Side-chain changes in a minibinder against a response regulatory domain

An arginine projecting from a helix stood out among the aspartates and glutamates of the binding site on our target, a response regulatory domain-containing protein. All structures and effects on binding described here came from computation, not experiment.

Target: MEKLNIICVDDQREVLSAVLKDLAPLNDFFHVEDCESADEALELMDELDAEGEFIALVISDHVMPGKTGVELLTDISQDPRFTQTKKVLLTGQATHQDTIAAINRARIESYFEKPWKADALLTTARSLITEYVFDMGLDYQPWTDILDNGVVFRRLR

Starting 70-residue binder: DAAVARMRATVKRAVEGLKGGMPPEGYREILRDIRDILANLDAFDEYDRPRAERRLKRAREAVQRRLRAL

The predicted pose of the binder on its target:
Amino acid sequence: MEKLNIICVDDQREVLSAVLKDLAPLNDFFHVEDCESADEALELMDELDAEGEFIALVISDHVMPGKTGVELLTDISQDPRFTQTKKVLLTGQATHQDTIAAINRARIESYFEKPWKADALLTTARSLITEYVFDMGLDYQPWTDILDNGVVFRRLR
Amino acid sequence: DAAVARMRATVKRAVEGLKGGMPPEGYREILRDIRDILANLDAFDEYDRPRAERRLKRAREAVQRRLRAL
């Protein structure tokens, strides 16, 4: 059975652990991977793509040493291998002007201000992963217990 | 960190070889390097070790599959 990958990126190990904990229900169905930098995330995406694996969702912190989360998500949006990959930004300053510009440019699907609500993050991830499954023409049926049923019903019409 | 850098470089070589191809000896060299790093996981701290192990094992399986197909 194919597994979709979710990549979580944050240079602060404590924050990364919190995100992974909130997404723990996804582990029964999907691979949830963690990265401590934008460069590590891009390397992992190359590794997964080279293996023919799918990358449904990238959740990235914005302020990180080196390449920022906005820069990472912009690079992903411009890569033809990942046109359907969903993008979520975690940020301490959602109103910052360059963040707003990057949301539009990178086609970021959602953002969360820190601190976030665990149930909202998980619900958003489930919805975006469900959209990815349909956007890629993948068989949704193996994952019906975790996918967002509202999205499934809408997309089947 | 030297252990993390070696791991990342080794996995990068594997991915590049899988994309562009290489002679069988190139793949065998990568497998030897992966084996050596996996034999010394104590070089990684507790946060890096599981991530390094996952990436190395994935690369090993992919390279082994390619080598068997040649």

That arginine, target R13, met binder D45 and Y47 in a loop and D48 in helix 3. The arginines of helix 3 faced target acids from E33 to E51, while helix 1 lay against target E43, D46 and E47. Each design was made from the best so far, the reference, and its changes were carried forward only where stated.

Design 1. R8→F + Y47→H replaced a helix 1 arginine salt-bridged to target E43 and the loop tyrosine resting on target R13. Predicted affinity was lower than for the reference. F8 lay against target E40 and H47 still touched R13. Losing a charge pair may have hurt, but the two changes were not separated.

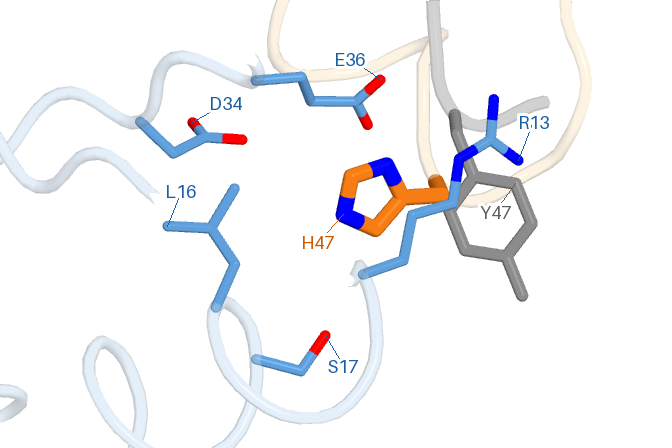
Binder Y47→H near target R13, D34 and E36, with the old side chain gray, the new one orange and target residues blue. Dashes in these pictures mark polar contacts in a single prediction; the text goes by what most predictions agree on, which may be fewer bonds.

Design 2. K19→Q changed a helix 1 lysine that paired with target D46 but also sat near the positive target R81. With this change, the binder was predicted to bind about as before. Q19 only grazed R81, so relief from repulsion may have offset the lost salt bridge.

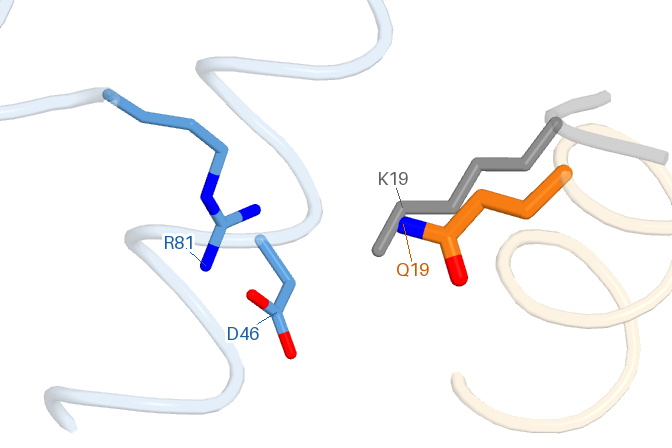
Binder K19→Q beside target D46 and R81.

Design 3. D1→S + R35→A altered the N-terminus and helix 2, at positions with no steady target contact. The variant gave a predicted affinity gain and became the reference. Neither new residue engaged the target either, so the contacts did not explain the gain.

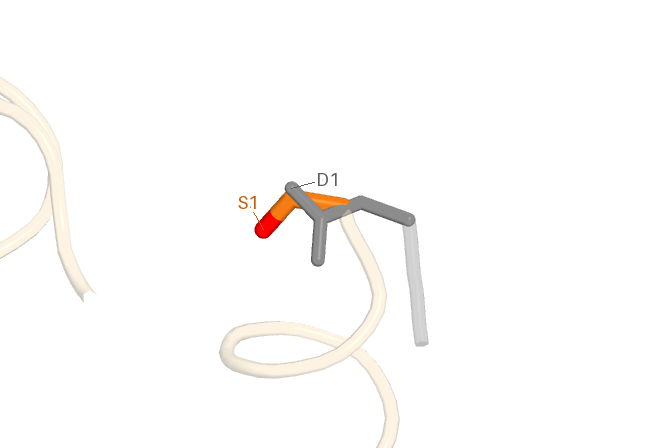
Binder D1→S, with no target residue near enough to draw.

Design 4. K19→L put a hydrophobic side chain in place of the lysine near target D46 and R81. Computed affinity fell below that of the reference. L19 merely brushed target A50, probably too little packing to repay the loss of a polar partner for D46.

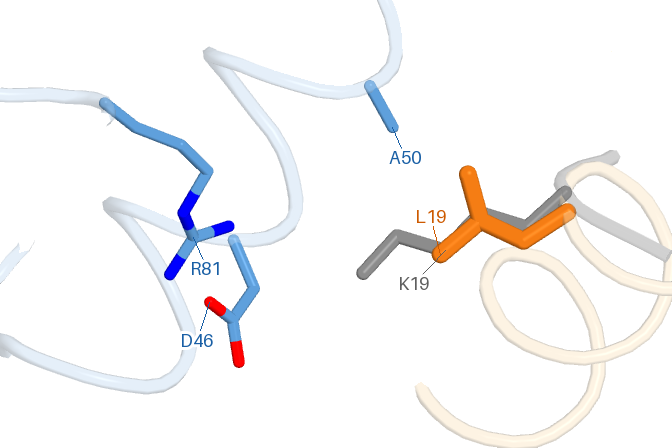
Binder K19→L with target D46, A50 and R81.

Design 5. K19→Q again removed the lysine paired with target D46, now in a binder carrying S1 and A35. With glutamine in place, the binder was predicted to bind more tightly, and it became the reference. Q19 hydrogen-bonded to D46 and joined binder V15 and L18 against target A50. Binder R58 gained a salt bridge to target E51, while D45 and D48 lost theirs to target R13. A neutral amide plausibly satisfied D46 without repelling R81, although design 2 showed that the benefit depended on the background.

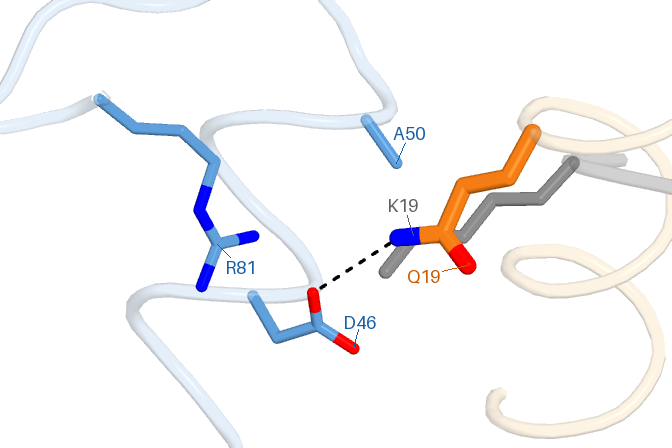
Binder K19→Q with target D46, A50 and R81.

Design 6. R58→L + A59→N changed helix 3, where R58 formed salt bridges with target E33, E47 and E51, and A59 skimmed E51. The result was a large predicted affinity loss. The binder could not be placed reliably, leaving no new contacts to interpret. I suspected the removal of a positive charge from that acidic cluster, though asparagine, a poor helix former, could have contributed.

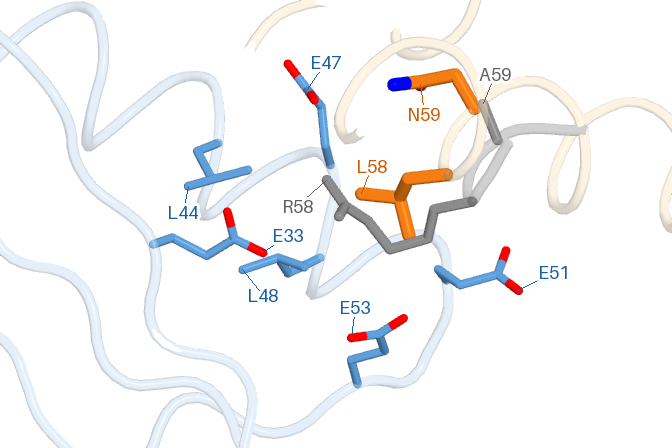
Binder R58→L + A59→N with target E33, E47, L48 and E51.

Design 7. R55→H + E61→W replaced a helix 3 arginine paired with target E43 and E47 and a glutamate that just reached target K3. Predicted affinity was far below that of the reference, and no trustworthy binding arrangement emerged. Histidine, short and mostly neutral, was probably a poor substitute between two acids, but the bulky tryptophan may have shared the blame.

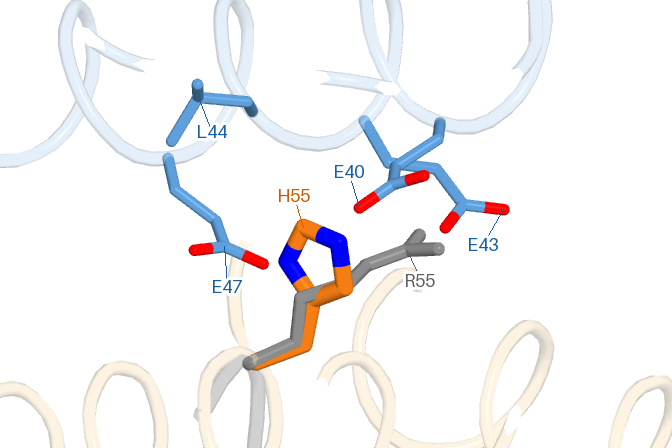
Binder R55→H near target E40, E43 and E47, with the old binder superimposed on the new pose.

Design 8. Y47→F removed the hydroxyl from the loop tyrosine, which lay against target R13 and E36 and hydrogen-bonded to target D34. The binder was then expected to bind more loosely. F47 kept the packing and added target L16, but lost the hydrogen bond. Although salt bridges to R13 returned, helix 1 lost contacts with target D46 and A50, so the cost may not have been purely local.

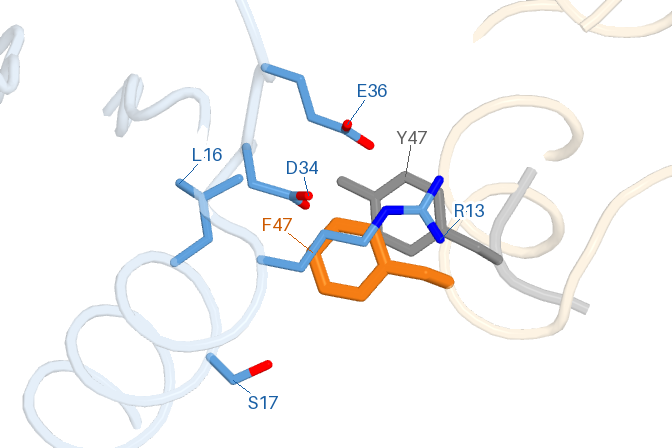
Binder Y47→F with target R13, L16, D34 and E36.

Design 9. Y47→D exchanged the same tyrosine, with its contacts to target R13, D34 and E36, for a small acid. This brought a large loss in predicted affinity. D47 formed a salt bridge with R13 but no longer engaged D34 or E36. The new charge pair apparently could not replace the ring, perhaps because it put a carboxylate in an already acidic neighborhood.

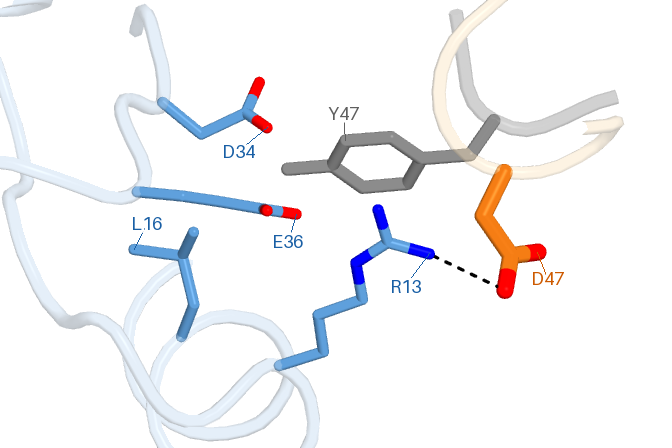
Binder Y47→D with target R13, L16, D34 and E36.

Design 10. Q19→R + Y47→F changed the residues hydrogen-bonded to target D46 and D34, respectively. Modelled affinity was lower than for the reference. R19 paired with target D46 and D49 but restored positive charge near target R81, while F47 packed as in design 8. Since Y47→F alone had already cost something in this background, the arginine's own effect remained unclear.

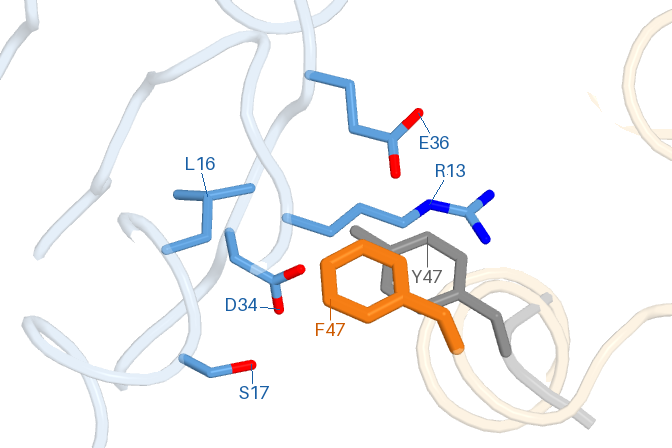
Binder Y47→F, one change of the pair, with target R13, L16, D34 and E36.

Design 11. R8→P + R58→I removed the helix 1 partner of target E43 and the helix 3 partner of target E33, E47 and E51. With both changes, the binder was predicted to bind far more loosely, and its position on the target became uncertain. Proline may have disrupted helix 1, and isoleucine could not pair with acids. As in design 6, the role of R58 was not isolated.

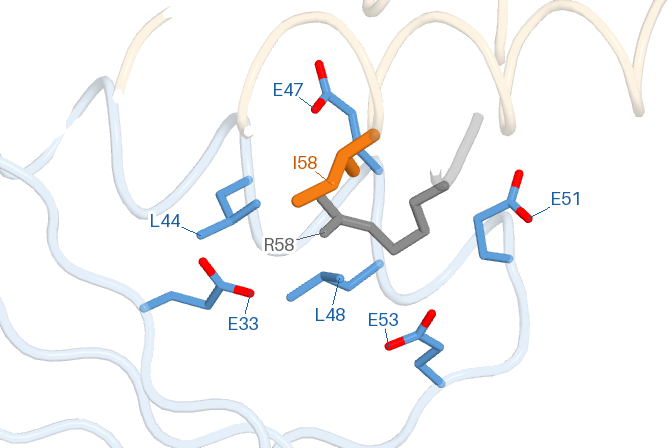
Binder R58→I with target E33, E47, L48 and E51.

Design 12. E61→D shortened the helix 3 glutamate that made glancing contact with target K3. The variant showed a predicted affinity loss. D61 had no lasting target contact, and helix 1 lost its packing on target A50 and its hydrogen bond to target D46. The local contacts explained little, though aspartate's weaker preference for helices may have mattered.

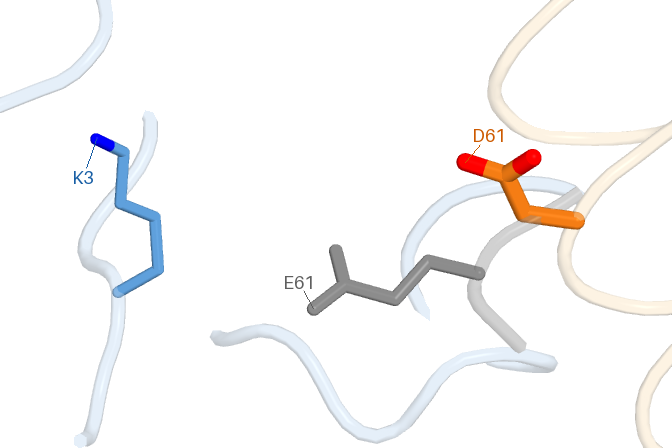
Binder E61→D beside target K3.

Design 13. R51→N changed a helix 3 arginine that, in this reference, only brushed target D34. Computed affinity was far lower than for the reference, and the model gave no dependable placement. So faint a contact did not account for the drop, but the arginine's charge may have helped across the wider acidic surface.

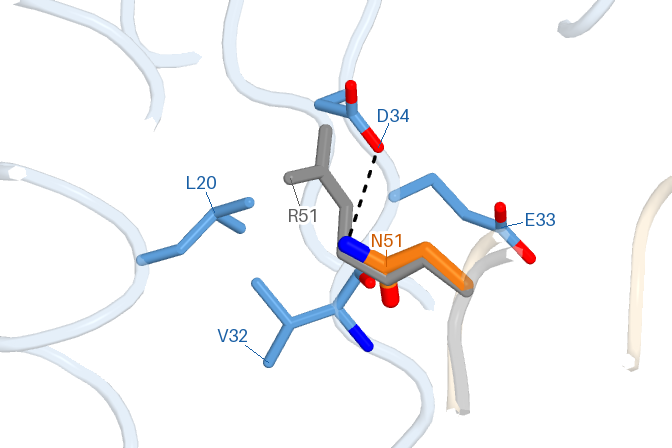
Binder R51→N near target E33 and D34, with the old binder superimposed on the new pose.

Design 14. V11→L enlarged a helix 1 side chain resting against target E47. Once leucine was in, the binder was predicted to bind more tightly, and this became the reference. L11 still lay on E47, binder V15 added contact with target D46, and R55 gained a salt bridge to target E40, although Q19 lost its hydrogen bond. Leucine's longer reach and greater helix propensity may have seated the helices better.

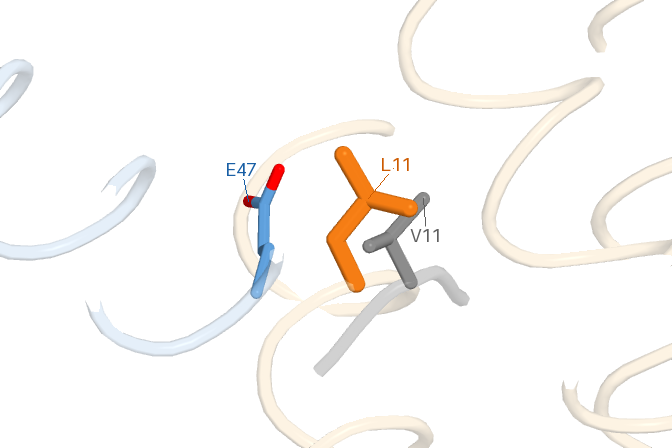
Binder V11→L beside target E47.

Design 15. Y47→F, now alongside L11, again replaced the tyrosine hydrogen-bonded to target D34. Predicted affinity was roughly level, and the reference kept Y47. F47 touched target R13, L16 and E36 as before, but this time helix 1 held its contacts with target A50. That may be why the hydroxyl mattered less than in design 8.

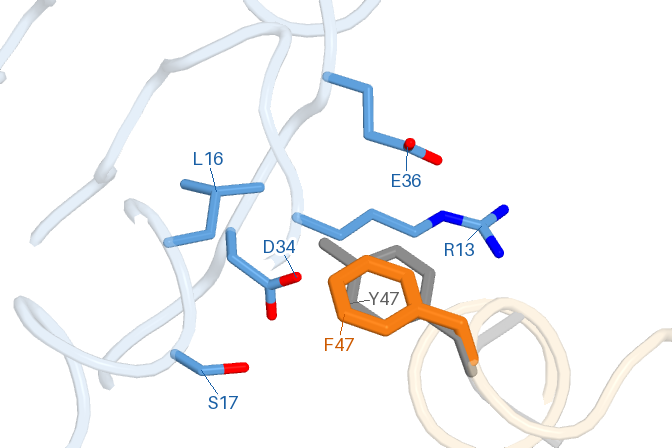
Binder Y47→F among target R13, L16, S17, D34 and E36.

Design 16. V15→N made a polar residue of the helix 1 valine nestled against target D46, E47 and A50. Predicted affinity was far lower than for the reference. N15 still touched E47 and A50, so the contacts changed little for so large an effect. The amide probably paid a price for shedding water without finding a hydrogen bond on the target.

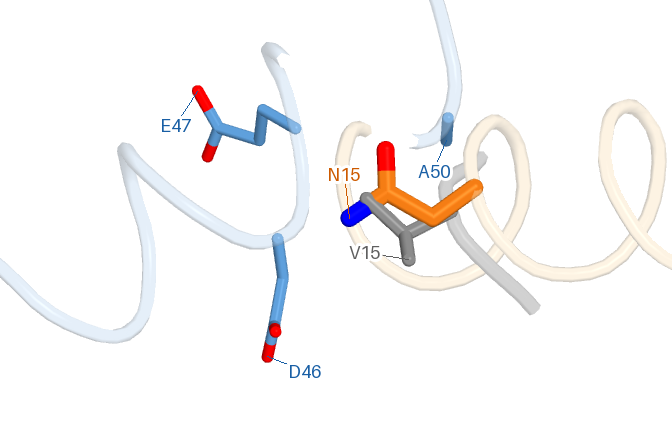
Binder V15→N with target D46, E47 and A50.

Design 17. D48→S + R51→N changed helix 3, where D48 paired with target R13, and R51 now formed salt bridges with target D34 and E40 and a hydrogen bond to the D34 backbone. With these changes, the binder was expected to bind far more loosely. It shifted on the target: S48 grazed target L20, N51 lay against E33 and hydrogen-bonded to D34, and helix 1 lost contacts with target E43, D46 and E47. The original charges probably helped hold the binder in register, and design 13 suggested that R51→N alone could have been enough to cause the loss.

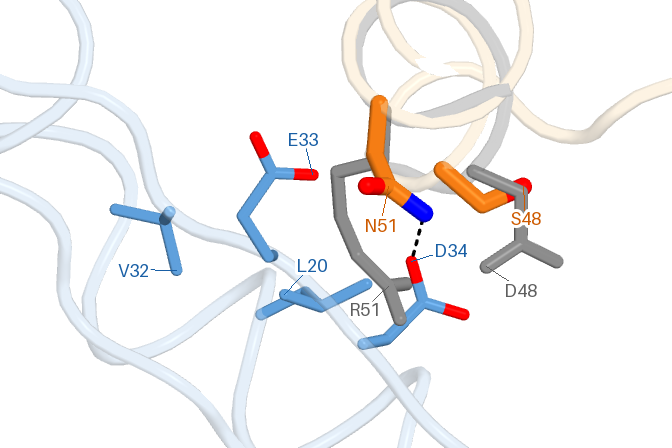
Binder D48→S + R51→N near target L20, E33 and D34, with the old binder superimposed on the new pose.

The best overall was design 14, carrying D1→S + V11→L + K19→Q + R35→A. Its interface was modelled with confidence, and its predicted affinity was far above that of the start.

Final binder: SAAVARMRATLKRAVEGLQGGMPPEGYREILRDIADILANLDAFDEYDRPRAERRLKRAREAVQRRLRAL

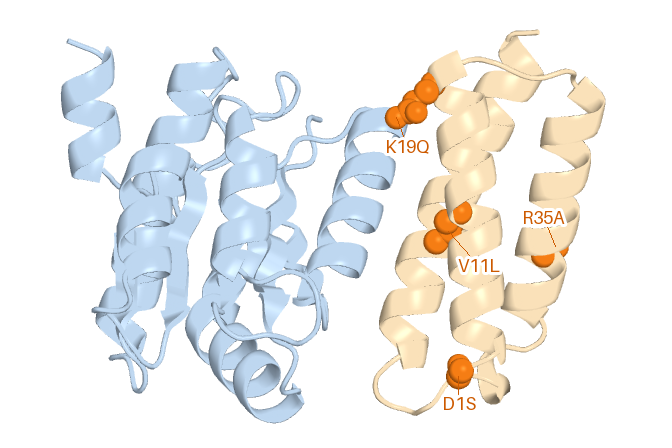
The final complex, with the target pale blue, the binder pale orange and side chains that differ from the start as orange spheres.

Against this target, the predictions favored long, positive side chains along binder helix 3: R51 at target D34 and E40, R55 at E40 and E47, and R58 among E33, E47 and E51. Every design that replaced one of these fared far worse, though only R51 was changed alone. Helix 1 did best with aliphatic packing from L11, V15 and L18 across target D46, E47 and A50, and with neutral, polar glutamine at position 19, whose advantage depended on context. Target R13 was best served by an aromatic ring at binder position 47, most reliably tyrosine, with D45 and D48 supplying salt bridges. The predictions argued against stripping arginines from the acidic face, or placing an amide at binder position 15, leucine at 19, or aspartate at 47 or 61.